# Changing a nanobody against a PadR-like regulator

The target is a PadR-like family transcriptional regulator from Actinomycetes.

Target sequence: MTGPLLDVLEVLLEHAGGREKPYGWVIMKAVGRSGPTVYGVLDRLEEWGWVTGTWEELSEDEGRPRRRCYEVTPTGRVRAEALLMQRNRPARGFTLFRSPVSDGAR

Starting nanobody (numbered sequentially, not by an antibody scheme): EVQLVESGGGLVQAGGSLRLSCVASGISYDVPHWAWYRQPPGNERDWVATIEFKHPDYADSVKGRFTVSRDNAKNTLYLQMNSLEPEDTATYYCWDMFEDIWGQGTLVTVSS

Predicted complex (target, then binder):
Amino acid sequence: MTGPLLDVLEVLLEHAGGREKPYGWVIMKAVGRSGPTVYGVLDRLEEWGWVTGTWEELSEDEGRPRRRCYEVTPTGRVRAEALLMQRNRPARGFTLFRSPVSDGAR
Amino acid sequence: EVQLVESGGGLVQAGGSLRLSCVASGISYDVPHWAWYRQPPGNERDWVATIEFKHPDYADSVKGRFTVSRDNAKNTLYLQMNSLEPEDTATYYCWDMFEDIWGQGTLVTVSS
Repeated sequence: MTGPLLDVLEVLLEHAGGREKPYGWVIMKAVGRSGPTVYGVLDRLEEWGWVTGTWEELSEDEGRPRRRCYEVTPTGRVRAEALLMQRNRPARGFTLFRSPVSDGAR
Repeated sequence: EVQLVESGGGLVQAGGSLRLSCVASGISYDVPHWAWYRQPPGNERDWVATIEFKHPDYADSVKGRFTVSRDNAKNTLYLQMNSLEPEDTATYYCWDMFEDIWGQGTLVTVSS
């Protein structure tokens, strides 16, 4: 497991359960790594079945490219949380007496 | 410095086919997100097709007729255009979304 893979998992878990699924550019910006690195990780996570990518729905009047949005699968959520705990990188937030602490660079 | 160069445009009869190529130079990695756009004469540039890593997507107007593909060993993006119609006449551009770099364009003219 590499640092980029762990960084992408953290970002995806932060968006899990949210109203919007992040697309690649959002993930890249949040992770602070290059496109080839981030998309290589996303492809590997899709192959593992931990992440699913789907094309956004656009209205007929929007002439821009559809963006591919990503979310963790139920299996991926369990696996990613376990992996991050093993690496001392637990998912954000949750204790009754603590606010989530984030590294603003991440 | 990344540069994109399109080729393969030309004059073709309606119902015909063309294959466009876009070669990326100045990079040492697979381009993760490539797109084809086209600009019909006197009109704005319209999205045609995208390939995100290995996942293609198409504008409704070309779905089923055009196929986008890539050859990573050659850093080349392709657009196979079949069943061409006069309204497909345009200058076709390739675009690297993350570098925000456009090619120079290649003209496709479809005669009726």

Every structure and outcome here is an in silico prediction, computed from a model of the interface rather than measured.

## The CDR loops and the target's helices

The first mutant, Tyr29Ile/Thr50Leu/Glu52Val/Asp57Lys, is a far poorer predicted binder than the starting nanobody. The model cannot place it reliably, so only the old contacts offer clues. In CDR1, Tyr29 rests on the target's Pro36. In CDR2, Thr50 only grazes the target, but Glu52 hydrogen-bonds to target Tyr39, Tyr70 and the backbone of Arg68, and Asp57 forms a salt bridge with target Arg66. Valine cannot make those hydrogen bonds, and lysine would bring a positive charge toward the arginine. Either could be costly, though four simultaneous changes prevent assigning blame. The start remains the working design.

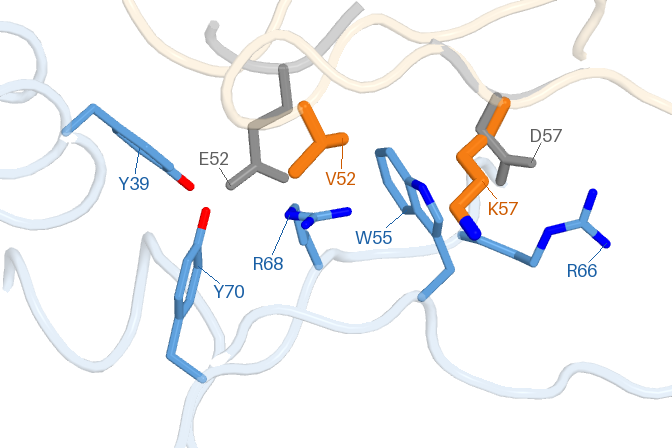
Glu52Val and Asp57Lys laid onto the earlier pose near target Tyr39, Trp55, Arg66, Arg68 and Tyr70, with old side chains gray, new ones orange and target residues blue. In every panel, a dashed line is a polar contact in that particular model; the text goes by what most predictions agree on, which may be fewer bonds.

With Ser28Asp/Pro32Ile, both in CDR1, predicted affinity rises. Position 28 makes no lasting contact before or after, and Ile32 gives up the contact that proline had with target Tyr39. Elsewhere, the binder's Met97 meets target Pro65, while its Glu52 loses the bond to Tyr70 and its Phe98 leaves Tyr39. These contacts do not explain the gain, although removing a proline may let the loop settle differently. Both changes enter the working design.

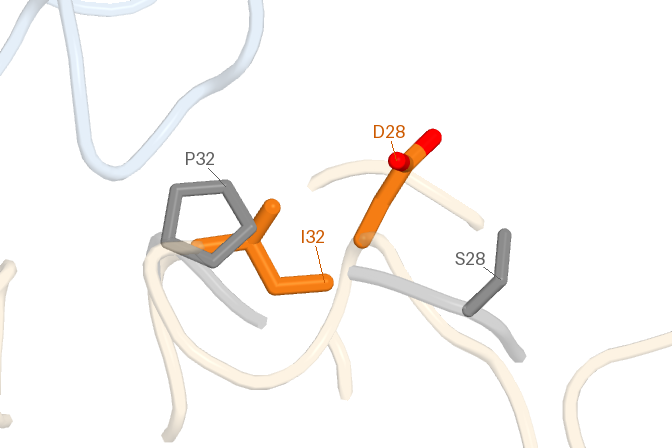
Pro32Ile and Ser28Asp, with the old binder laid onto the new pose and no target residue close enough to draw.

Phe98Glu, in CDR3, is favored by the calculation. Both side chains lie against target Trp25, and the differences appear in the other loops. The binder's His33 now contacts target Tyr39, Phe53 reaches Pro36, and His55 hydrogen-bonds to Asp43, which loses its salt bridge with the binder's Lys54. Removing the bulky ring may allow CDR1 and CDR2 to sit better on this helix. Glu98 is carried forward.

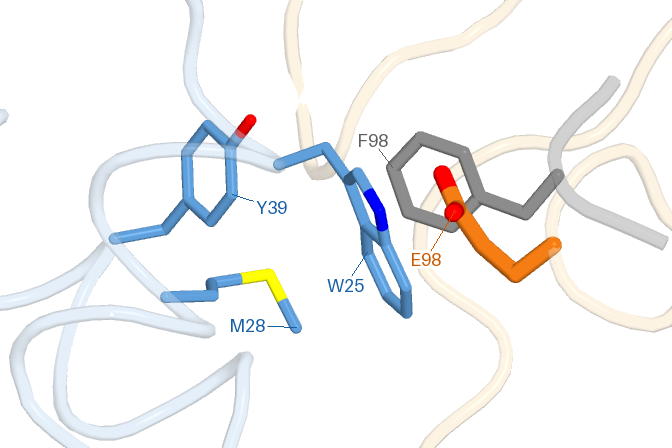
Phe98Glu beside target Trp25, Met28 and Tyr39.

## CDR2 and the target's Trp55

The mutant His55Tyr ranks lower than the working design. Like the histidine, the tyrosine in CDR2 hydrogen-bonds to target Asp43 and lies against target Trp55 and Arg68. The binder's Lys54 regains its salt bridge, but its Phe53 comes away from target Pro36. The larger ring may nudge the loop out of place while adding no contact of its own. His55 stays.

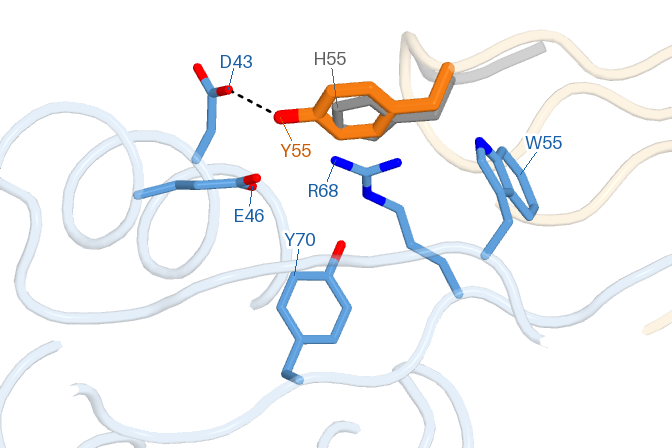
His55Tyr among target Asp43, Glu46, Trp55, Arg68 and Tyr70.

Predicted affinity falls with Pro56Ile, one residue further along. Proline and isoleucine each only brush target Trp55, but the neighbors respond: the binder's His55 loses its hydrogen bond to target Asp43, and Lys54 pairs with that aspartate instead. Proline restricts the backbone, so its value here may lie in shaping CDR2. It is retained.

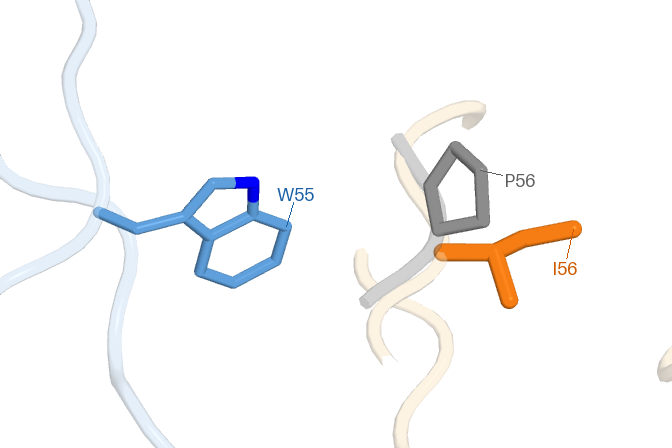
Pro56Ile next to target Trp55.

## Around the target's Tyr39

Tyr29Arg/Glu52Leu leaves predicted affinity about where it was. Arg29 reaches target Pro36, which Tyr29 no longer contacts in the working design. Leu52 cannot hydrogen-bond to target Tyr39 or the Arg68 backbone, but it still lies against both residues and adds target Trp55. The binder's Lys54 gains salt bridges to Asp43 and Glu47, and its His55 bonds to Arg68, while Ile32 and His33 lose some of their hold on the helices. Gains and losses may cancel, which suggests that the hydrogen bonds of Glu52 can be compensated for. Neither change is kept.

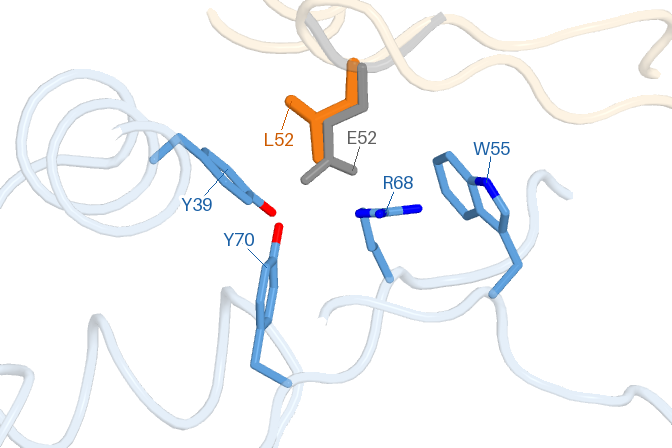
Glu52Leu near target Tyr39, Trp55, Arg68 and Tyr70, with the old binder laid onto the new pose.

The calculation disfavors Ile32Tyr/His33Phe/Glu52Leu/Pro56Leu. In the working design, Ile32 has settled against target Gly35, Pro36 and Tyr39, whereas Tyr32 reaches only Pro36. Phe33 takes over that patch, giving up the histidine's contact with Trp25 and its hydrogen bond to Tyr39. Leu52 now touches only target Trp55, and Leu56 remains peripheral. A new backbone hydrogen bond between framework Trp47 and target Gly63 apparently does not make up for this rearrangement. The set is dropped, with no single change shown to be responsible.

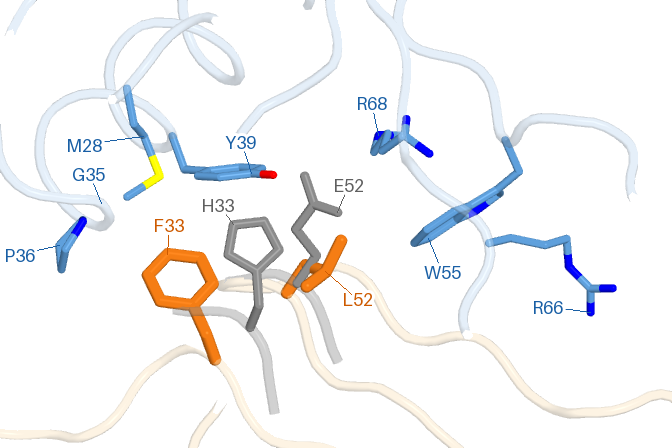
Glu52Leu and His33Phe with target Met28, Gly35, Pro36, Tyr39, Trp55, Arg66 and Arg68.

Ile32Gly/His33Arg/Glu52Ser/Tyr58Phe ranks far lower. Gly32 loses the isoleucine's contacts, Arg33 leaves target Trp25 and Tyr39 to skim Arg67, and the short Ser52 touches only target Trp55. Position 58 stays marginal near Arg66. The binder's Val31 moves onto Pro36 and Tyr39, but three side chains have withdrawn from that tyrosine at once, a plausible cause of the drop. The working design is unchanged.

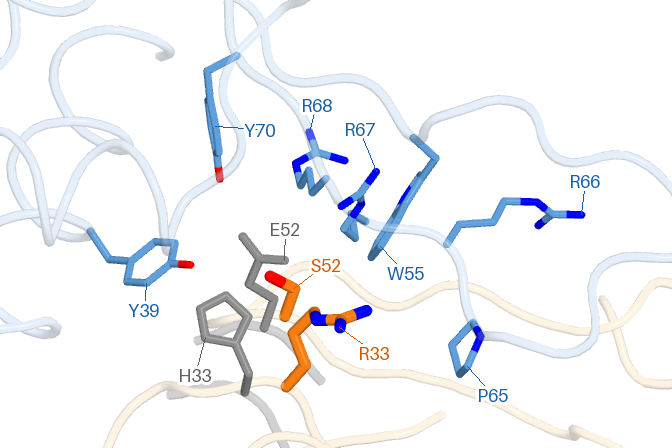
Glu52Ser and His33Arg near target Tyr39, Trp55, Arg66, Arg67 and Arg68.

## CDR2 along the target's Arg66 and Arg68

On its own, Tyr58Phe ranks about level with the working design. The tyrosine makes only glancing contact with target Arg66. With phenylalanine, the backbone at position 58 hydrogen-bonds to that arginine, and the binder's Asp57 lies closer against it. The hydroxyl therefore seems dispensable, and its removal probably had little to do with the previous mutant's drop. Tyr58 stays.

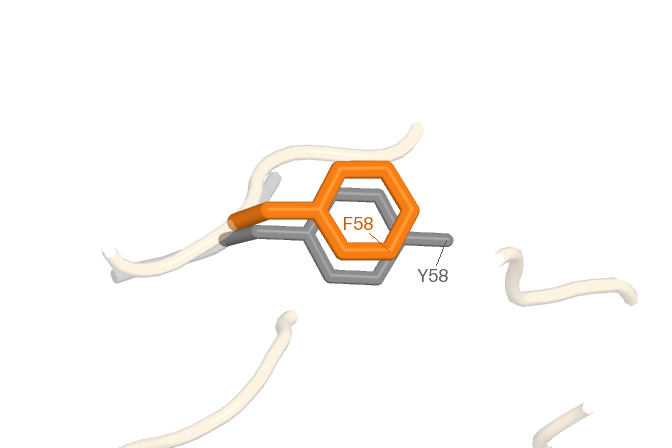
Tyr58Phe, with no target residue near enough to be drawn.

Glu52Thr sends predicted affinity sharply down. Threonine touches target Tyr39 and Trp55, but loses the hydrogen bond to Tyr39 and all contact with Arg68. The binder's His33, Phe53 and His55 also lose contacts, with Trp25, Pro36 and Asp43 respectively, despite the return of the Lys54 salt bridge. This single change shows how sensitive position 52 is. Since the mutant in which leucine still reached Arg68 held its rank, enough length to span Tyr39 and Arg68 may be part of what is needed. Glu52 remains.

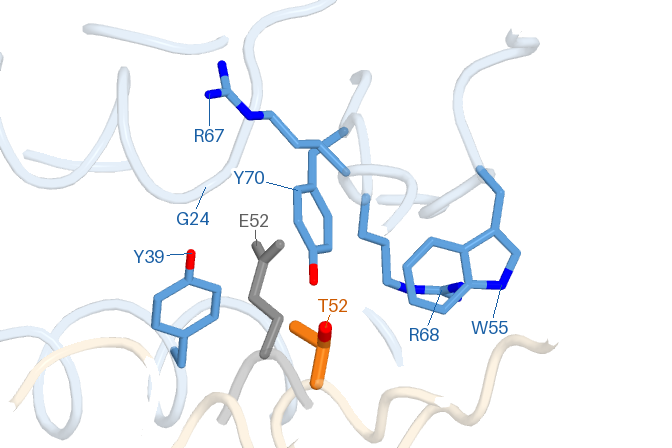
Glu52Thr with target Tyr39, Trp55, Arg68 and Tyr70.

Pro56Phe is a poorer predicted binder. Even this large ring hardly engages target Trp55. As with isoleucine, the binder's His55 loses its bond to target Asp43 and Lys54 takes over, and here Phe53 also leaves Pro36. Two different hydrophobic replacements now point to a structural role for Pro56, which is kept.

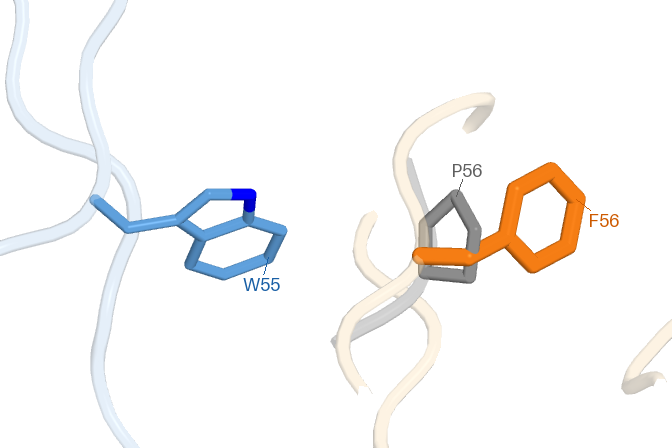
Pro56Phe beside target Trp55.

## The helical face from Trp25 to Asp43

His33Phe, made alone in CDR1, is a better predicted binder. Histidine lies against target Trp25 and Tyr39 and hydrogen-bonds to the latter. Phenylalanine gives up that bond, keeps both packing contacts and adds Met28. A nonpolar ring probably suits this cluster of two aromatics and a methionine better than a polar one does. The same change appeared earlier in a disfavored set, where it sat on a different patch, a reminder that a group's result is no verdict on each member. Phe33 joins the working design.

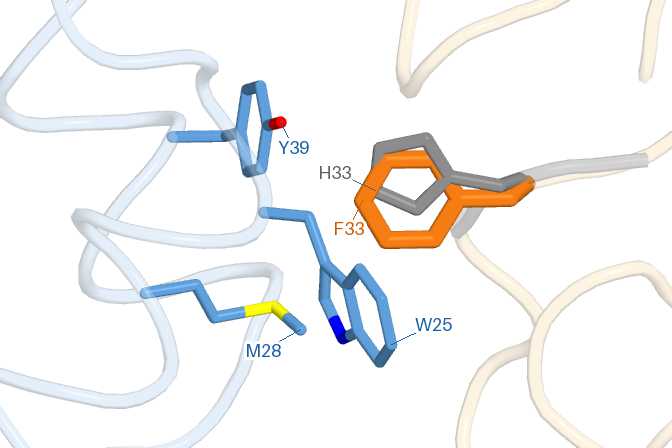
His33Phe against target Trp25, Met28 and Tyr39.

The calculation favors Tyr29Ser/Val31Ile/Phe53His/Tyr58Arg. In CDR1, Ser29 gains a contact with target Pro36 as the binder's Asp30 loses one, and position 31 stays clear of the target. In CDR2, His53 leaves Pro36 but keeps phenylalanine's contacts with Tyr39 and Asp43, and it hydrogen-bonds to the aspartate, a job the binder's His55 gives up. A polar ring is a sensible neighbor for a carboxylate, though its contribution is not isolated. Arg58 loses a backbone hydrogen bond and puts a positive charge near target Arg66, while a similar pairing involving framework Lys63 disappears. All four changes are carried forward.

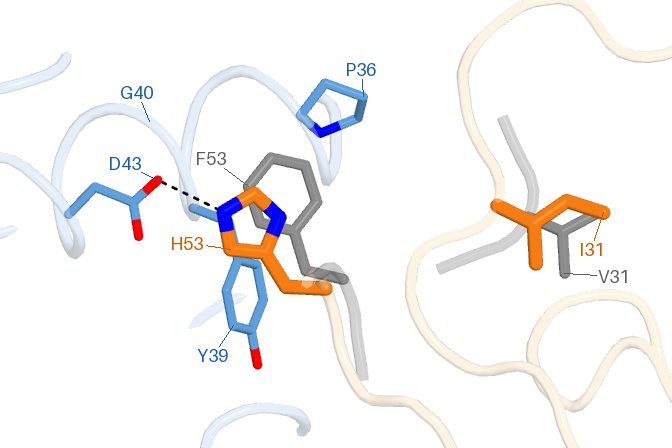
Phe53His and Val31Ile with target Pro36, Tyr39, Gly40 and Asp43.

Asp30Leu/Phe33Trp/Pro56Ile/Asp57Glu is strongly disfavored by the calculation. Positions 30 and 56 remain at the fringe, and Glu57 preserves the aspartate's contacts, including the salt bridge to target Arg66. Trp33, however, lies against target Gly24 and Trp25 and abandons Met28 and Tyr39. The binder's Ser29, Trp47 and Glu52 each lose a contact too. Tryptophan may be too large for the site, but the set also includes Pro56Ile, which already ranked lower alone. None of the changes is adopted.

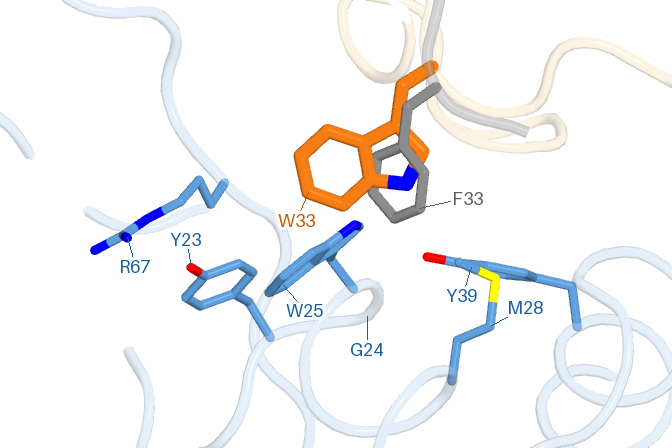
Phe33Trp with target Gly24, Trp25, Met28 and Tyr39.

Predicted affinity falls steeply for Phe33Tyr/Met97Ala. Tyr33 hydrogen-bonds to target Tyr39 and the backbone of Trp25 and still rests on Trp25, but it no longer packs against Met28 or Tyr39. In CDR3, Ala97 loses methionine's light touch on Trp25. The hydroxyl may draw the ring out of its nonpolar seat, or Met97 may support the nearby loops, and this pair cannot separate the two ideas. Phe33 and Met97 both stay.

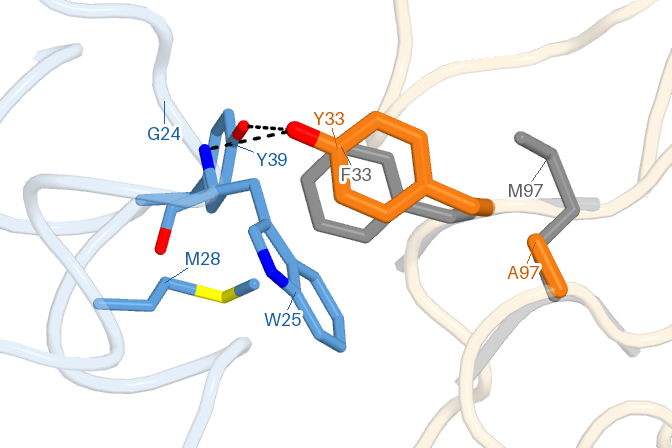
Phe33Tyr and Met97Ala near target Gly24, Trp25, Met28 and Tyr39.

## CDR3 and CDR2 on either side of Tyr39

The calculation is essentially indifferent to Glu98Gly. Glycine keeps only a trace of the glutamate's contact with target Trp25, while the binder's Lys54 pairs with Asp43 and its Glu52 slips off Arg68. If the side chain can go at so little cost, the earlier gain from Phe98Glu probably came more from removing phenylalanine than from adding a charge. The working design keeps Glu98.

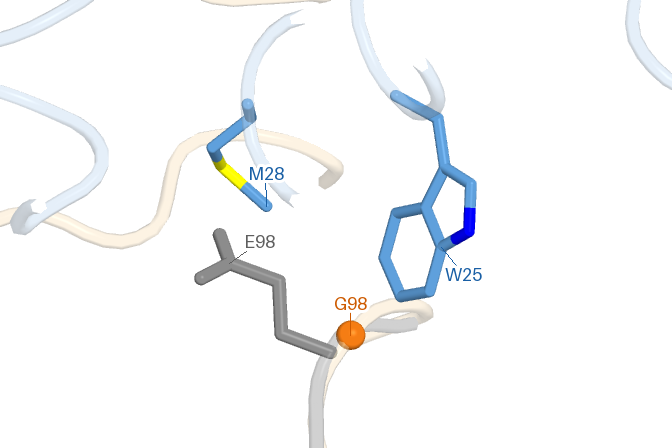
Glu98Gly beside target Trp25 and Met28.

Asp57Pro ranks far below the working design. Aspartate lies against target Trp55 and Arg66 and forms a salt bridge with the arginine, whereas proline merely skims the tryptophan. The binder's Glu52 also trades its packing against Arg68 for a bond to that residue's backbone. Losing the charge pair is a likely cause, although a second proline directly after Pro56 could also distort CDR2. Asp57 is retained.

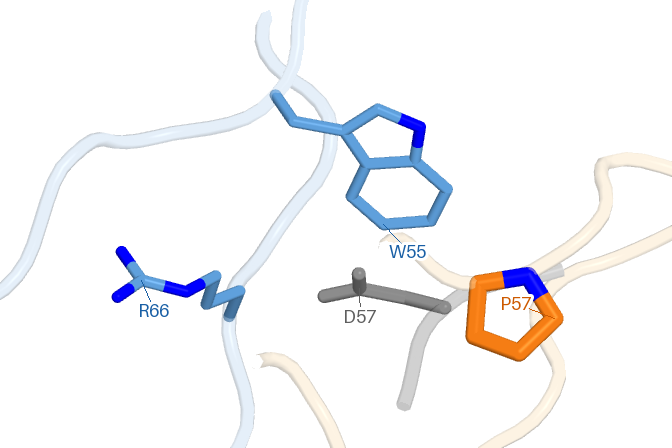
Asp57Pro with target Trp55 and Arg66.

Ser29Phe/Glu52Met/Met97Phe/Glu98Phe is a much poorer predicted binder. Phe29 keeps the contact with target Pro36, and Met52 covers target Tyr39, Trp55 and Arg68, though without glutamate's hydrogen bond. Phe97 is out of contact. Phe98 lies on target Trp25 and Met28, while the binder's Phe33 loses Trp25, Met28 and Tyr39 altogether. The rings at 98 and 33 may be competing for one surface, and reach at position 52 is evidently not enough to rescue the mutant. The changes are discarded.

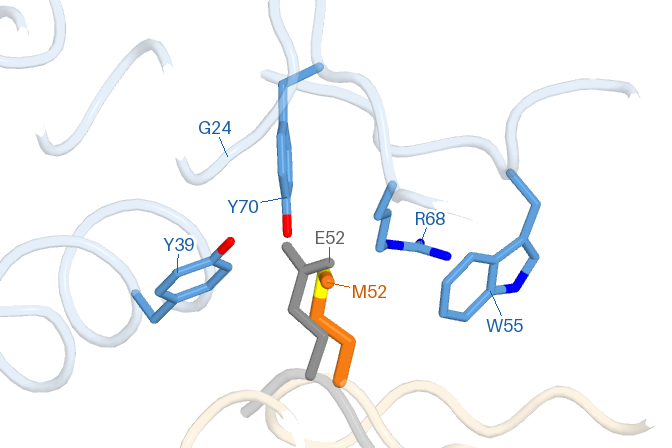
Glu52Met with target Tyr39, Trp55, Arg68 and Tyr70.

## The whole interface

The best design is the working design, carrying Ser28Asp/Tyr29Ser/Val31Ile/Pro32Ile/His33Phe/Phe53His/Tyr58Arg/Phe98Glu. It is a far better predicted binder than the start, and its interface is modelled with confidence.

Final sequence: EVQLVESGGGLVQAGGSLRLSCVASGIDSDIIFWAWYRQPPGNERDWVATIEHKHPDRADSVKGRFTVSRDNAKNTLYLQMNSLEPEDTATYYCWDMEEDIWGQGTLVTVSS

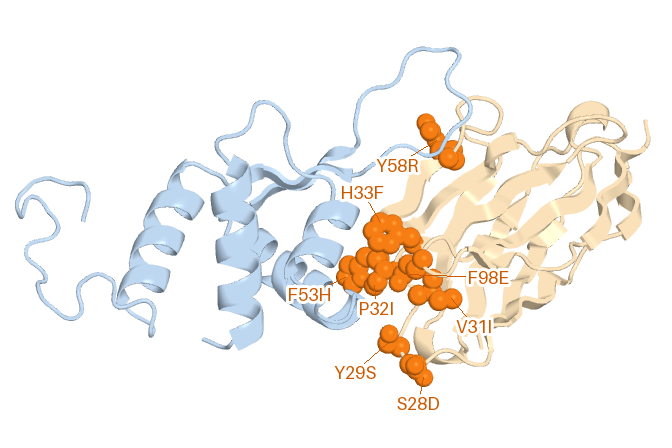
The final complex, with the target pale blue, the binder pale orange and the side chains that differ from the start shown as orange spheres.

On the target's helices, the predictions favor nonpolar packing from CDR1: Phe33 against Trp25, Met28 and Tyr39, and Ile32 against Gly35, Pro36 and Tyr39. From CDR2, they favor the long, polar Glu52 spanning target Tyr39 and Arg68, and the acidic Asp57 paired with target Arg66. The binder's His55 lies against target Trp55 and Arg68, with Pro56 probably shaping the loop. His53 offers a hydrogen bond to target Asp43, although it arrived in a group of changes. Framework Tyr37 and Trp47 cover the target's loop around Pro65 and were never varied.

The calculations argue against a short side chain at binder position 52, tyrosine at 55, replacing Pro56 with a large hydrophobic residue, proline at 57 and phenylalanine at 98. Tryptophan, tyrosine and arginine at 33 also look unpromising, though each was tried only alongside other changes. Positions 58 and 98 otherwise leave some freedom. Extra polar contacts are no guarantee of higher predicted affinity: the salt bridge from binder Lys54 to target Asp43 returns in many mutants that rank no higher.